# Fitting a nanobody to a molybdopterin synthase sulfur carrier

This site on the bacterial molybdopterin synthase sulfur carrier subunit poses a mixed chemical problem. Exposed hydrophobic side chains lie between a lysine-bearing helix and a glycine-rich C-terminal tail, so a binder must cover greasy surface while accommodating charges and bare backbone.

Target: MKIKVKYFLNFKKISGHSKEELFFKNEEVNVQDVFKVLNNKYQIEYKKVVSTGIVMVNNRSINQLKKENTILKDGDELIILPMISGG

Starting nanobody: QVQLVESGGGLAKPGGSLRLSCVATGTISSDTLMGWYRQAPGKDRELVAEILSSGETDYADSVKGRFTISRDDAKNAVYLQMSDLKSEDTAVYYCNILVFHRSGGDLTLDEYWGQGTRVTVSS

The two are predicted to dock like this:
Amino acid sequence: MKIKVKYFLNFKKISGHSKEELFFKNEEVNVQDVFKVLNNKYQIEYKKVVSTGIVMVNNRSINQLKKENTILKDGDELIILPMISGG
Amino acid sequence: QVQLVESGGGLAKPGGSLRLSCVATGTISSDTLMGWYRQAPGKDRELVAEILSSGETDYADSVKGRFTISRDDAKNAVYLQMSDLKSEDTAVYYCNILVFHRSGGDLTLDEYWGQGTRVTVSS
């Protein structure tokens, strides 16, 4: 299973990438599984990201899905952004 | 319908300058991430610069110190000031805007791309 990760702004510096493809052999992968890899590689912790930024799967925030338990499909895109504010 | 209109591309000599502009038509929120990407012939599209509604920016290493991104939310516009141009900067430049929609506790994302503006740097 291939999951795409896009990093913006400070997350690009932390990871060293603007985007990256992660490969999982598991038949079922959720957001928590992806963050386990990101934490292992870059010390990007799920709790810190959601407290200071936004996590999206494709075009929807995980807060309106199942958060860390959101199930991913092959080719899905996980987006990590700093907090976006109007104006 | 949101449409992005780029302008300001053209021919420049090495060491020269160009200013790209991108204006969104229609109504968009200021809750956006705006950016410029470029694609040289035979290469993948790559990020050049991006700017958040907070004013926070990021740049590709190859353009740091030479290019400056800015935005004007009153005009729904994003700009790229390119200075000290090099032949390696020759590409089609694309405007990209991510628009975040907040409704009833939901957050969704729309992504828009311009048709591109050509920049050629040659002696």

Structures and binding changes all come from a model's assessment of each variant, so they are computed, not measured. Numbering is sequential along each chain, not an antibody scheme. Every substitution is made on the template, the best nanobody so far.

## 1. Position 56

We change glutamate 56 to isoleucine in CDR2, where the glutamate grazes target Leu9. The predicted binding verdict is neutral, and the template stays. Ile56 finds no lasting contact, suggesting that a nearby leucine is not enough to reward a hydrophobic residue.

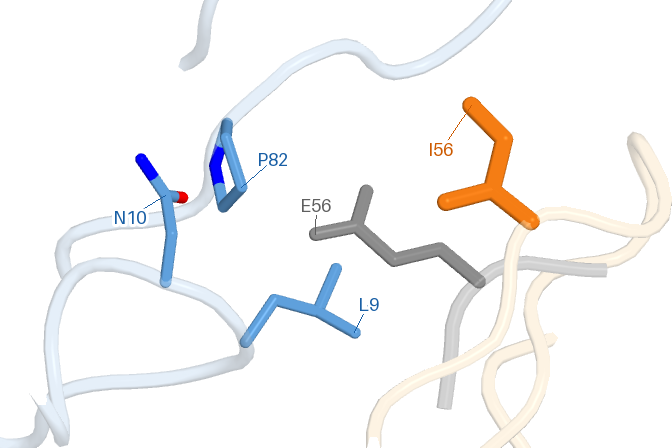
Glutamate 56 to isoleucine near target Leu9, Asn10 and Pro82, with the old side chain gray, the new orange and target residues blue. These views use one predicted model apiece and draw its polar contacts as dashes; the text follows the consensus of the predictions, so the two can differ.

## 2. Positions 31 and 53

This mutant combines aspartate 31 to glutamine (CDR1) with serine 53 to threonine (CDR2). Asp31 brushes the target's tail, and Ser53 hydrogen-bonds to its Ser85 backbone. The model returns essentially unaltered binding, so neither is kept. Gln31 packs against target Ile84 and bonds to the Gly86 backbone, but Thr53 loses its hydrogen bond. Gain and loss may cancel.

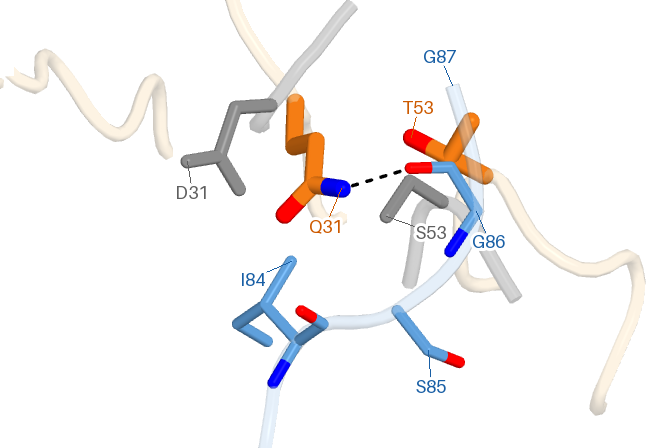
Aspartate 31 to glutamine and serine 53 to threonine beside target Ile84 through Gly87.

## 3. Positions 107 and 108

In CDR3, we change leucine 107 to histidine and threonine 108 to leucine. Leu107 lies against target Ile54, Met56 and Ser61, its backbone bonding to Ser61 and Gln64; Thr108 only skims the surface. The pair weakens predicted binding and is dropped. No reliable pose emerges. A polar ring may suit that hydrophobic patch poorly, though either substitution could be responsible.

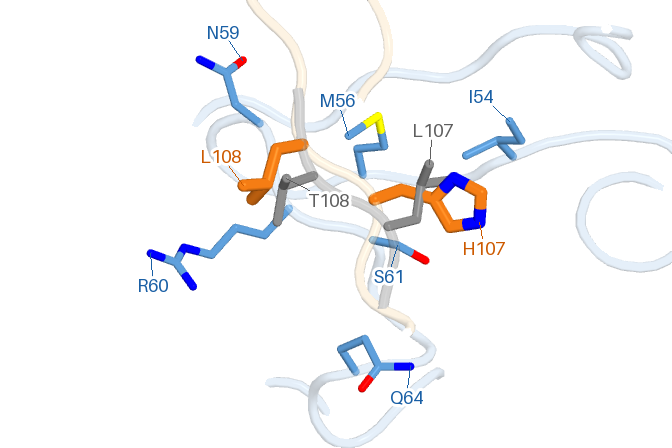
Leucine 107 to histidine and threonine 108 to leucine near target Ile54, Met56, Ser61 and Gln64.

## 4. Positions 50 and 106

Next come glutamate 50 to tyrosine (CDR2) and aspartate 106 to serine (CDR3). Glu50 packs against target Leu9 and bonds to its backbone, while Asp106 rests on target Gln64. The computed verdict is unfavorable, and the template stands. The pose is uncertain, so crowding by the tyrosine is only one possible explanation.

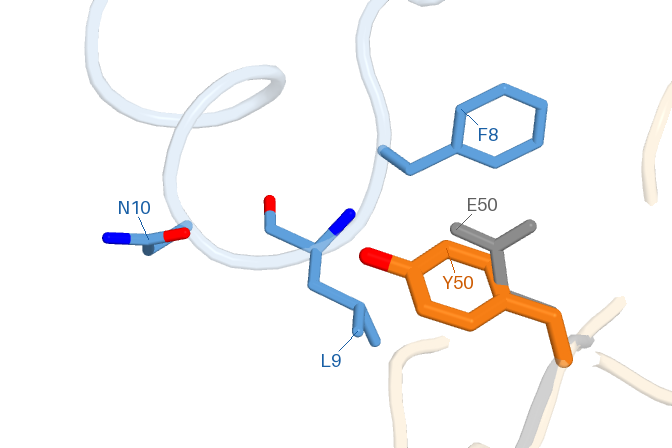
Glutamate 50 to tyrosine, overlaid on the template's pose, near target Phe8, Leu9 and Asn10.

## 5. Position 111

Glutamate 111 to aspartate shortens a CDR3 residue that just reaches target Lys6. The model reports impaired binding, and Glu111 stays. With no dependable pose, I can only suggest that the shorter carboxylate falls short of the lysine.

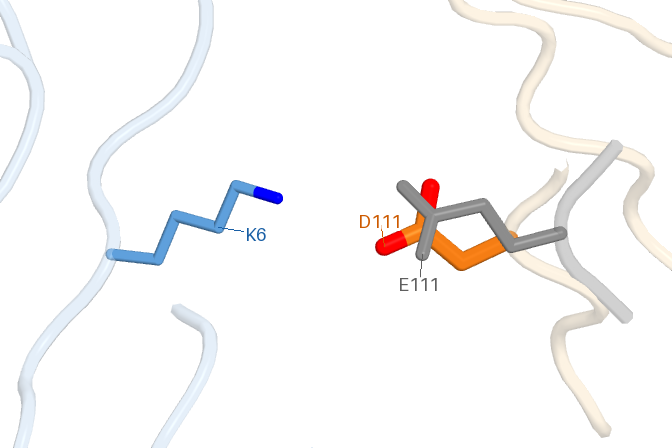
Glutamate 111 to aspartate beside target Lys6.

## 6. Position 30

Serine 30 to aspartate alters a CDR1 residue with no persistent target contact. It leaves the nanobody neither more nor less potent in the prediction, and is not adopted. Asp30 also lacks a partner, which probably explains the indifference.

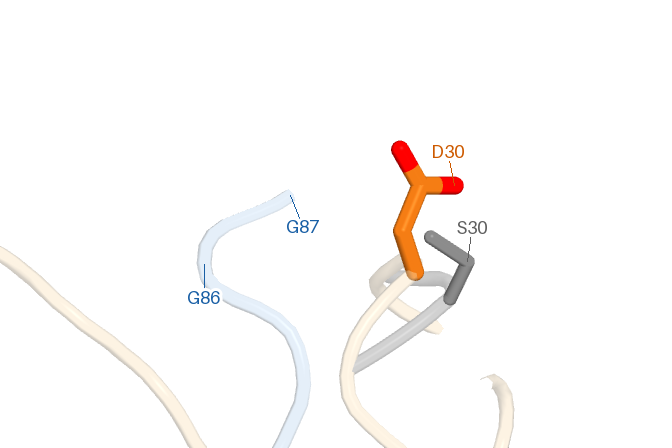
Serine 30 to aspartate near target Gly86 and Gly87.

## 7. Positions 53 and 59

In CDR2, we pair serine 53 to leucine with tyrosine 59 to asparagine. Ser53 bonds to the target's Ser85 backbone; Tyr59 makes no regular contact. The modelled verdict is unfavorable, and both are discarded. The model cannot place this mutant with confidence. Leucine has no side-chain hydrogen bond to offer, but losing Tyr59 could also unsettle the nanobody itself.

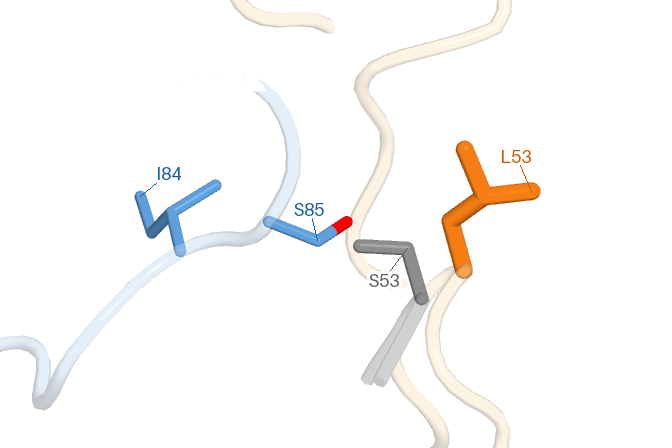
Serine 53 to leucine beside target Ile84 and Ser85.

## 8. Positions 31 and 57

Here we make aspartate 31 to glutamate (CDR1) and threonine 57 to isoleucine (CDR2). The old residues lightly touch the target's tail and Leu9, respectively. The model gives improved binding, and this becomes the template. Glu31 packs against target Ile84, while Ile57 remains marginal. Extra reach at 31 may help, but the substitutions are not separated, and glutamine made that contact in mutant 2 without a net gain.

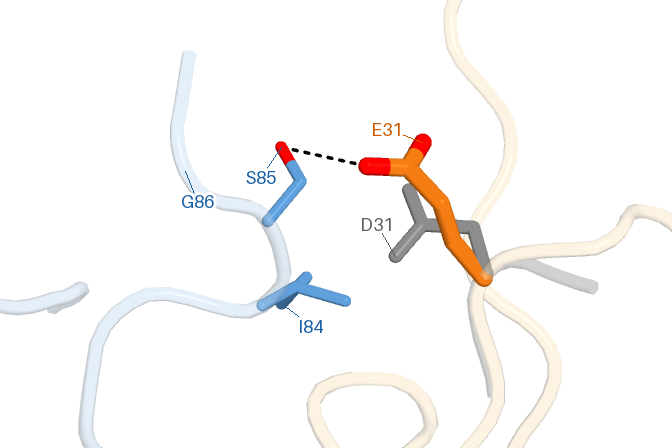
Aspartate 31 to glutamate beside target Ile84, Ser85 and Gly86.

## 9. Position 100

Phenylalanine 100 to tyrosine adds a hydroxyl to the CDR3 ring lying on target Met56, Leu81 and Ile84. It makes the nanobody a weaker predicted binder, so Phe100 stays. Tyr100 bonds to the target's Pro82 backbone and trades Met56 for Ile54. Meanwhile, nanobody Leu107 loses its bond to target Gln64, and Leu109 its packing on target Asn59. Accommodating the hydroxyl apparently costs more than it returns.

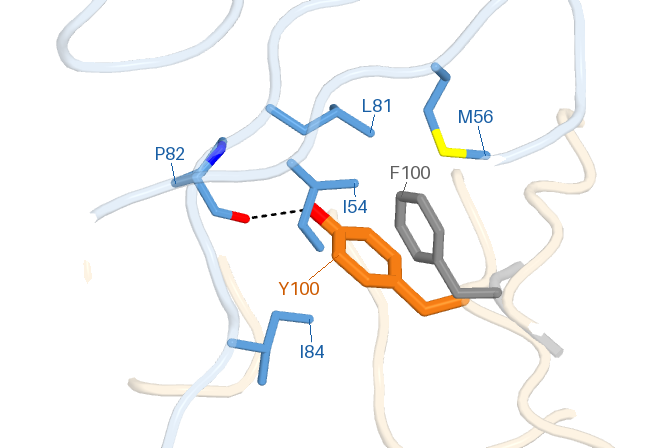
Phenylalanine 100 to tyrosine among target Ile54, Met56, Leu81, Pro82 and Ile84.

## 10. Position 102

We change arginine 102 to leucine in CDR3, where the arginine now just brushes target Ile84 and Ser85. The predicted verdict is unfavorable, and the arginine is retained. Leu102 makes no stable contact, and nanobody Glu31 comes off target Ile84. The long, polar arginine may help hold the tail in place.

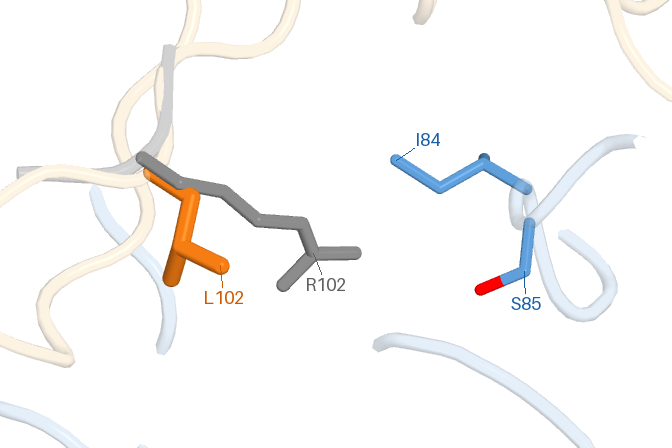
Arginine 102 to leucine near target Ile84 and Ser85.

## 11. Positions 54 and 109

This mutant carries serine 54 to threonine (CDR2) and leucine 109 to methionine (CDR3). Ser54 grazes target Met83 and Ile84; Leu109 packs against target Met56 and Asn59, pairing backbones with the latter. Computed binding improves, and both enter the template. Thr54 packs against target Ile84 and Ser85, while Met109 keeps Met56 and the backbone bond and reaches Ile79. Either the added methyl or the more flexible chain could improve the fit.

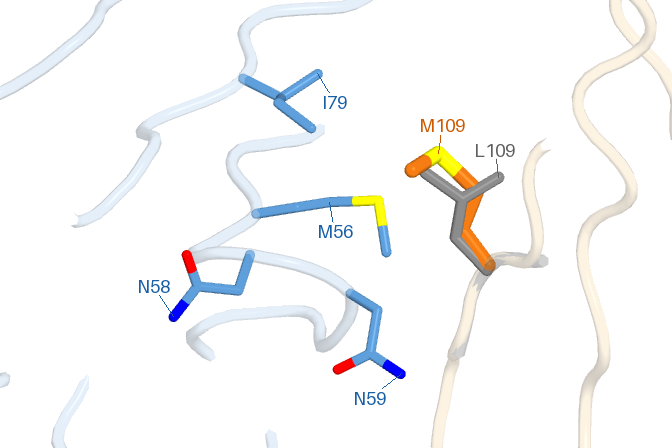
Leucine 109 to methionine among target Met56, Asn58, Asn59 and Ile79.

## 12. Position 53

Serine 53 to aspartate replaces a CDR2 residue that now bonds to the target's Ile84 backbone. It renders the nanobody more potent in the prediction and is carried forward. Asp53 packs against target Ser85 and bonds to both its backbone and side chain. Nanobody Glu31 gives up its bond to Ser85, and both it and Arg102 bond to the target's Gly86 backbone. A short carboxylate seems to organize the tail better than a hydroxyl does.

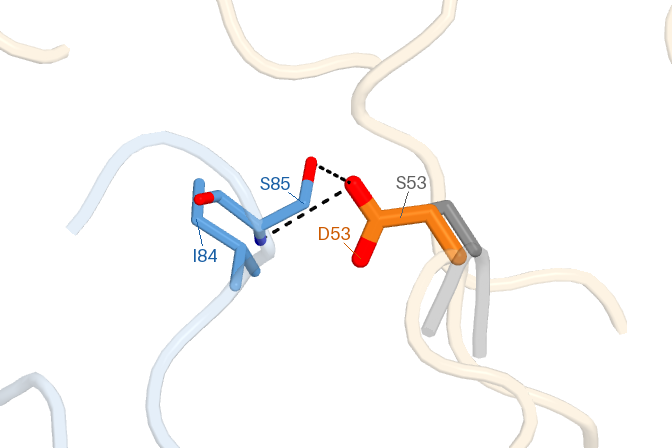
Serine 53 to aspartate beside target Ile84 and Ser85.

## 13. Position 107

Leucine 107 to aspartate changes the CDR3 side chain now resting on target Ile54, Ser61 and Ile84. The modelled verdict is strongly unfavorable, and the template stands. Asp107 keeps both backbone bonds but loses the packing, and nanobody Glu31 and Asp53 lose their bonds to the tail's backbone. Backbone pairing apparently cannot make up for a charge on this hydrophobic patch.

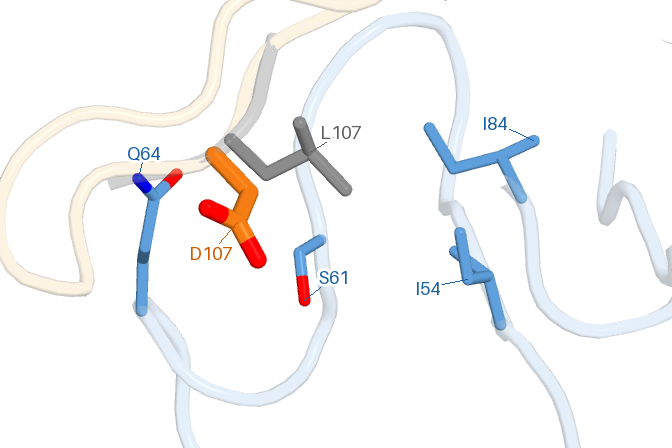
Leucine 107 to aspartate near target Ile54, Ser61, Gln64 and Ile84.

## 14. Positions 32 and 54

We combine threonine 32 to asparagine (CDR1) with threonine 54 to serine (CDR2). Thr32 has no consistent target contact; Thr54 packs against target Ile84 and Ser85. The model shows severely impaired binding, and both threonines stay. Neither new residue engages the target, and nanobody Glu31 and Asp53 again release the tail's backbone. The missing methyl is a plausible cause, though Asn32 could also reshape CDR1.

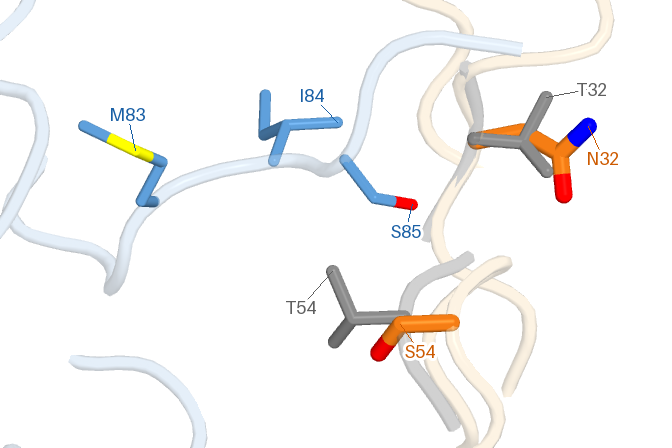
Threonine 54 to serine and threonine 32 to asparagine, with target Met83, Ile84 and Ser85.

## 15. Positions 100 and 108

In CDR3, we make phenylalanine 100 to leucine and threonine 108 to serine. Phe100 spans target Met56, Leu81 and Ile84, while Thr108 is peripheral. Predicted potency falls sharply, and the pair is rejected. Leu100 keeps only Ile84, Ser108 remains marginal, and nanobody Asp53 and Thr54 lose tail contacts. Leucine is probably too small for the ring's space, although the serine may contribute.

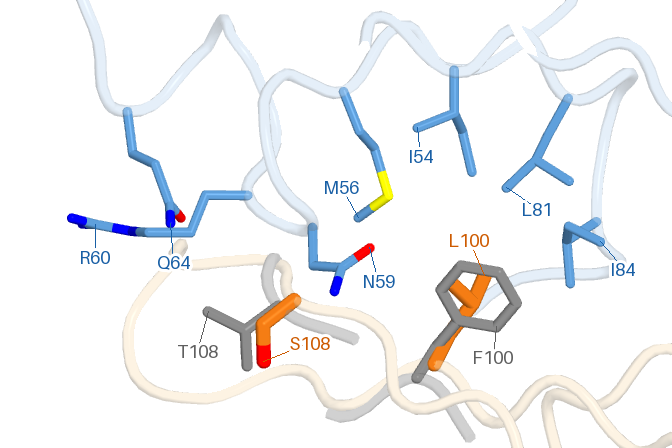
Phenylalanine 100 to leucine and threonine 108 to serine near target Met56, Asn59, Leu81 and Ile84.

## 16. Position 58

Aspartate 58 to leucine replaces a CDR2 residue that packs against target Leu9 and forms salt bridges with Lys12 and Lys13. The computed verdict is favorable, and leucine is kept. Leu58 packs against both Leu9 and Lys12, and that lysine gains a hydrogen bond from nanobody Tyr37 and packing from Glu50. Exposed salt bridges may be worth less than covering the lysine's hydrocarbon stem while neighbors satisfy its charge.

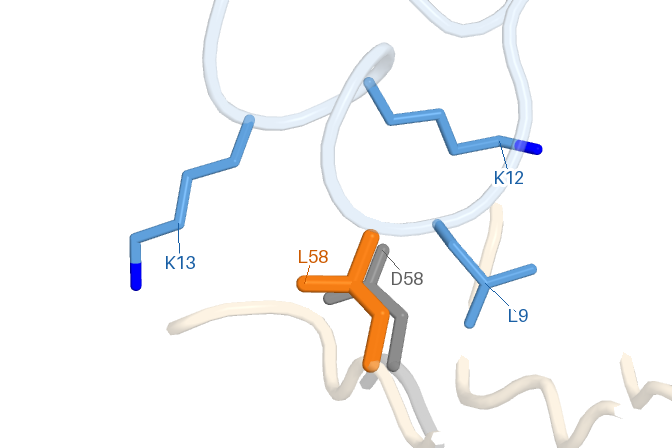
Aspartate 58 to leucine beside target Leu9, Lys12 and Lys13.

## The resulting nanobody

Mutant 16 is the best overall, with a confidently modelled interface and far better predicted binding than the start. It carries Glu31, Asp53, Thr54, Ile57, Leu58 and Met109.

Final nanobody: QVQLVESGGGLAKPGGSLRLSCVATGTISSETLMGWYRQAPGKDRELVAEILDTGEILYADSVKGRFTISRDDAKNAVYLQMSDLKSEDTAVYYCNILVFHRSGGDLTMDEYWGQGTRVTVSS

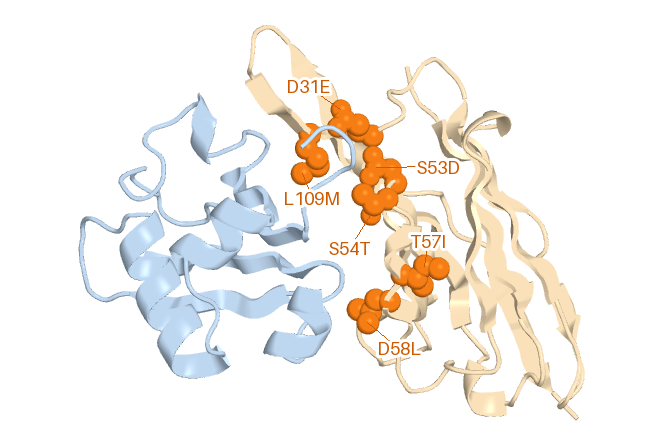
The final complex, target pale blue and nanobody pale orange, with side chains that differ from the start as orange spheres.

## What this target wants

The predictions favor hydrophobic CDR3 side chains over target Ile54, Met56, Leu81 and Ile84: phenylalanine at 100, leucine at 107 and methionine or leucine at 109, with the last two positions pairing backbones with target Ser61 and Asn59. At the target's tail, they favor Asp53 and Arg102 as hydrogen-bonding partners, with Glu31 and Thr54 packing alongside, though those two are only changed in combinations.

Around target Leu9 and Lys12, the preferred arrangement is nanobody Leu58 for packing, with Glu50 and Tyr37 meeting the charge. Nanobody Glu111 appears to need its full length to reach target Lys6.

The models argue against a charge at 107, a hydroxyl on the ring at 100 and leucine at 102. Shrinking 100 or 54 also looks risky, on the evidence of paired substitutions.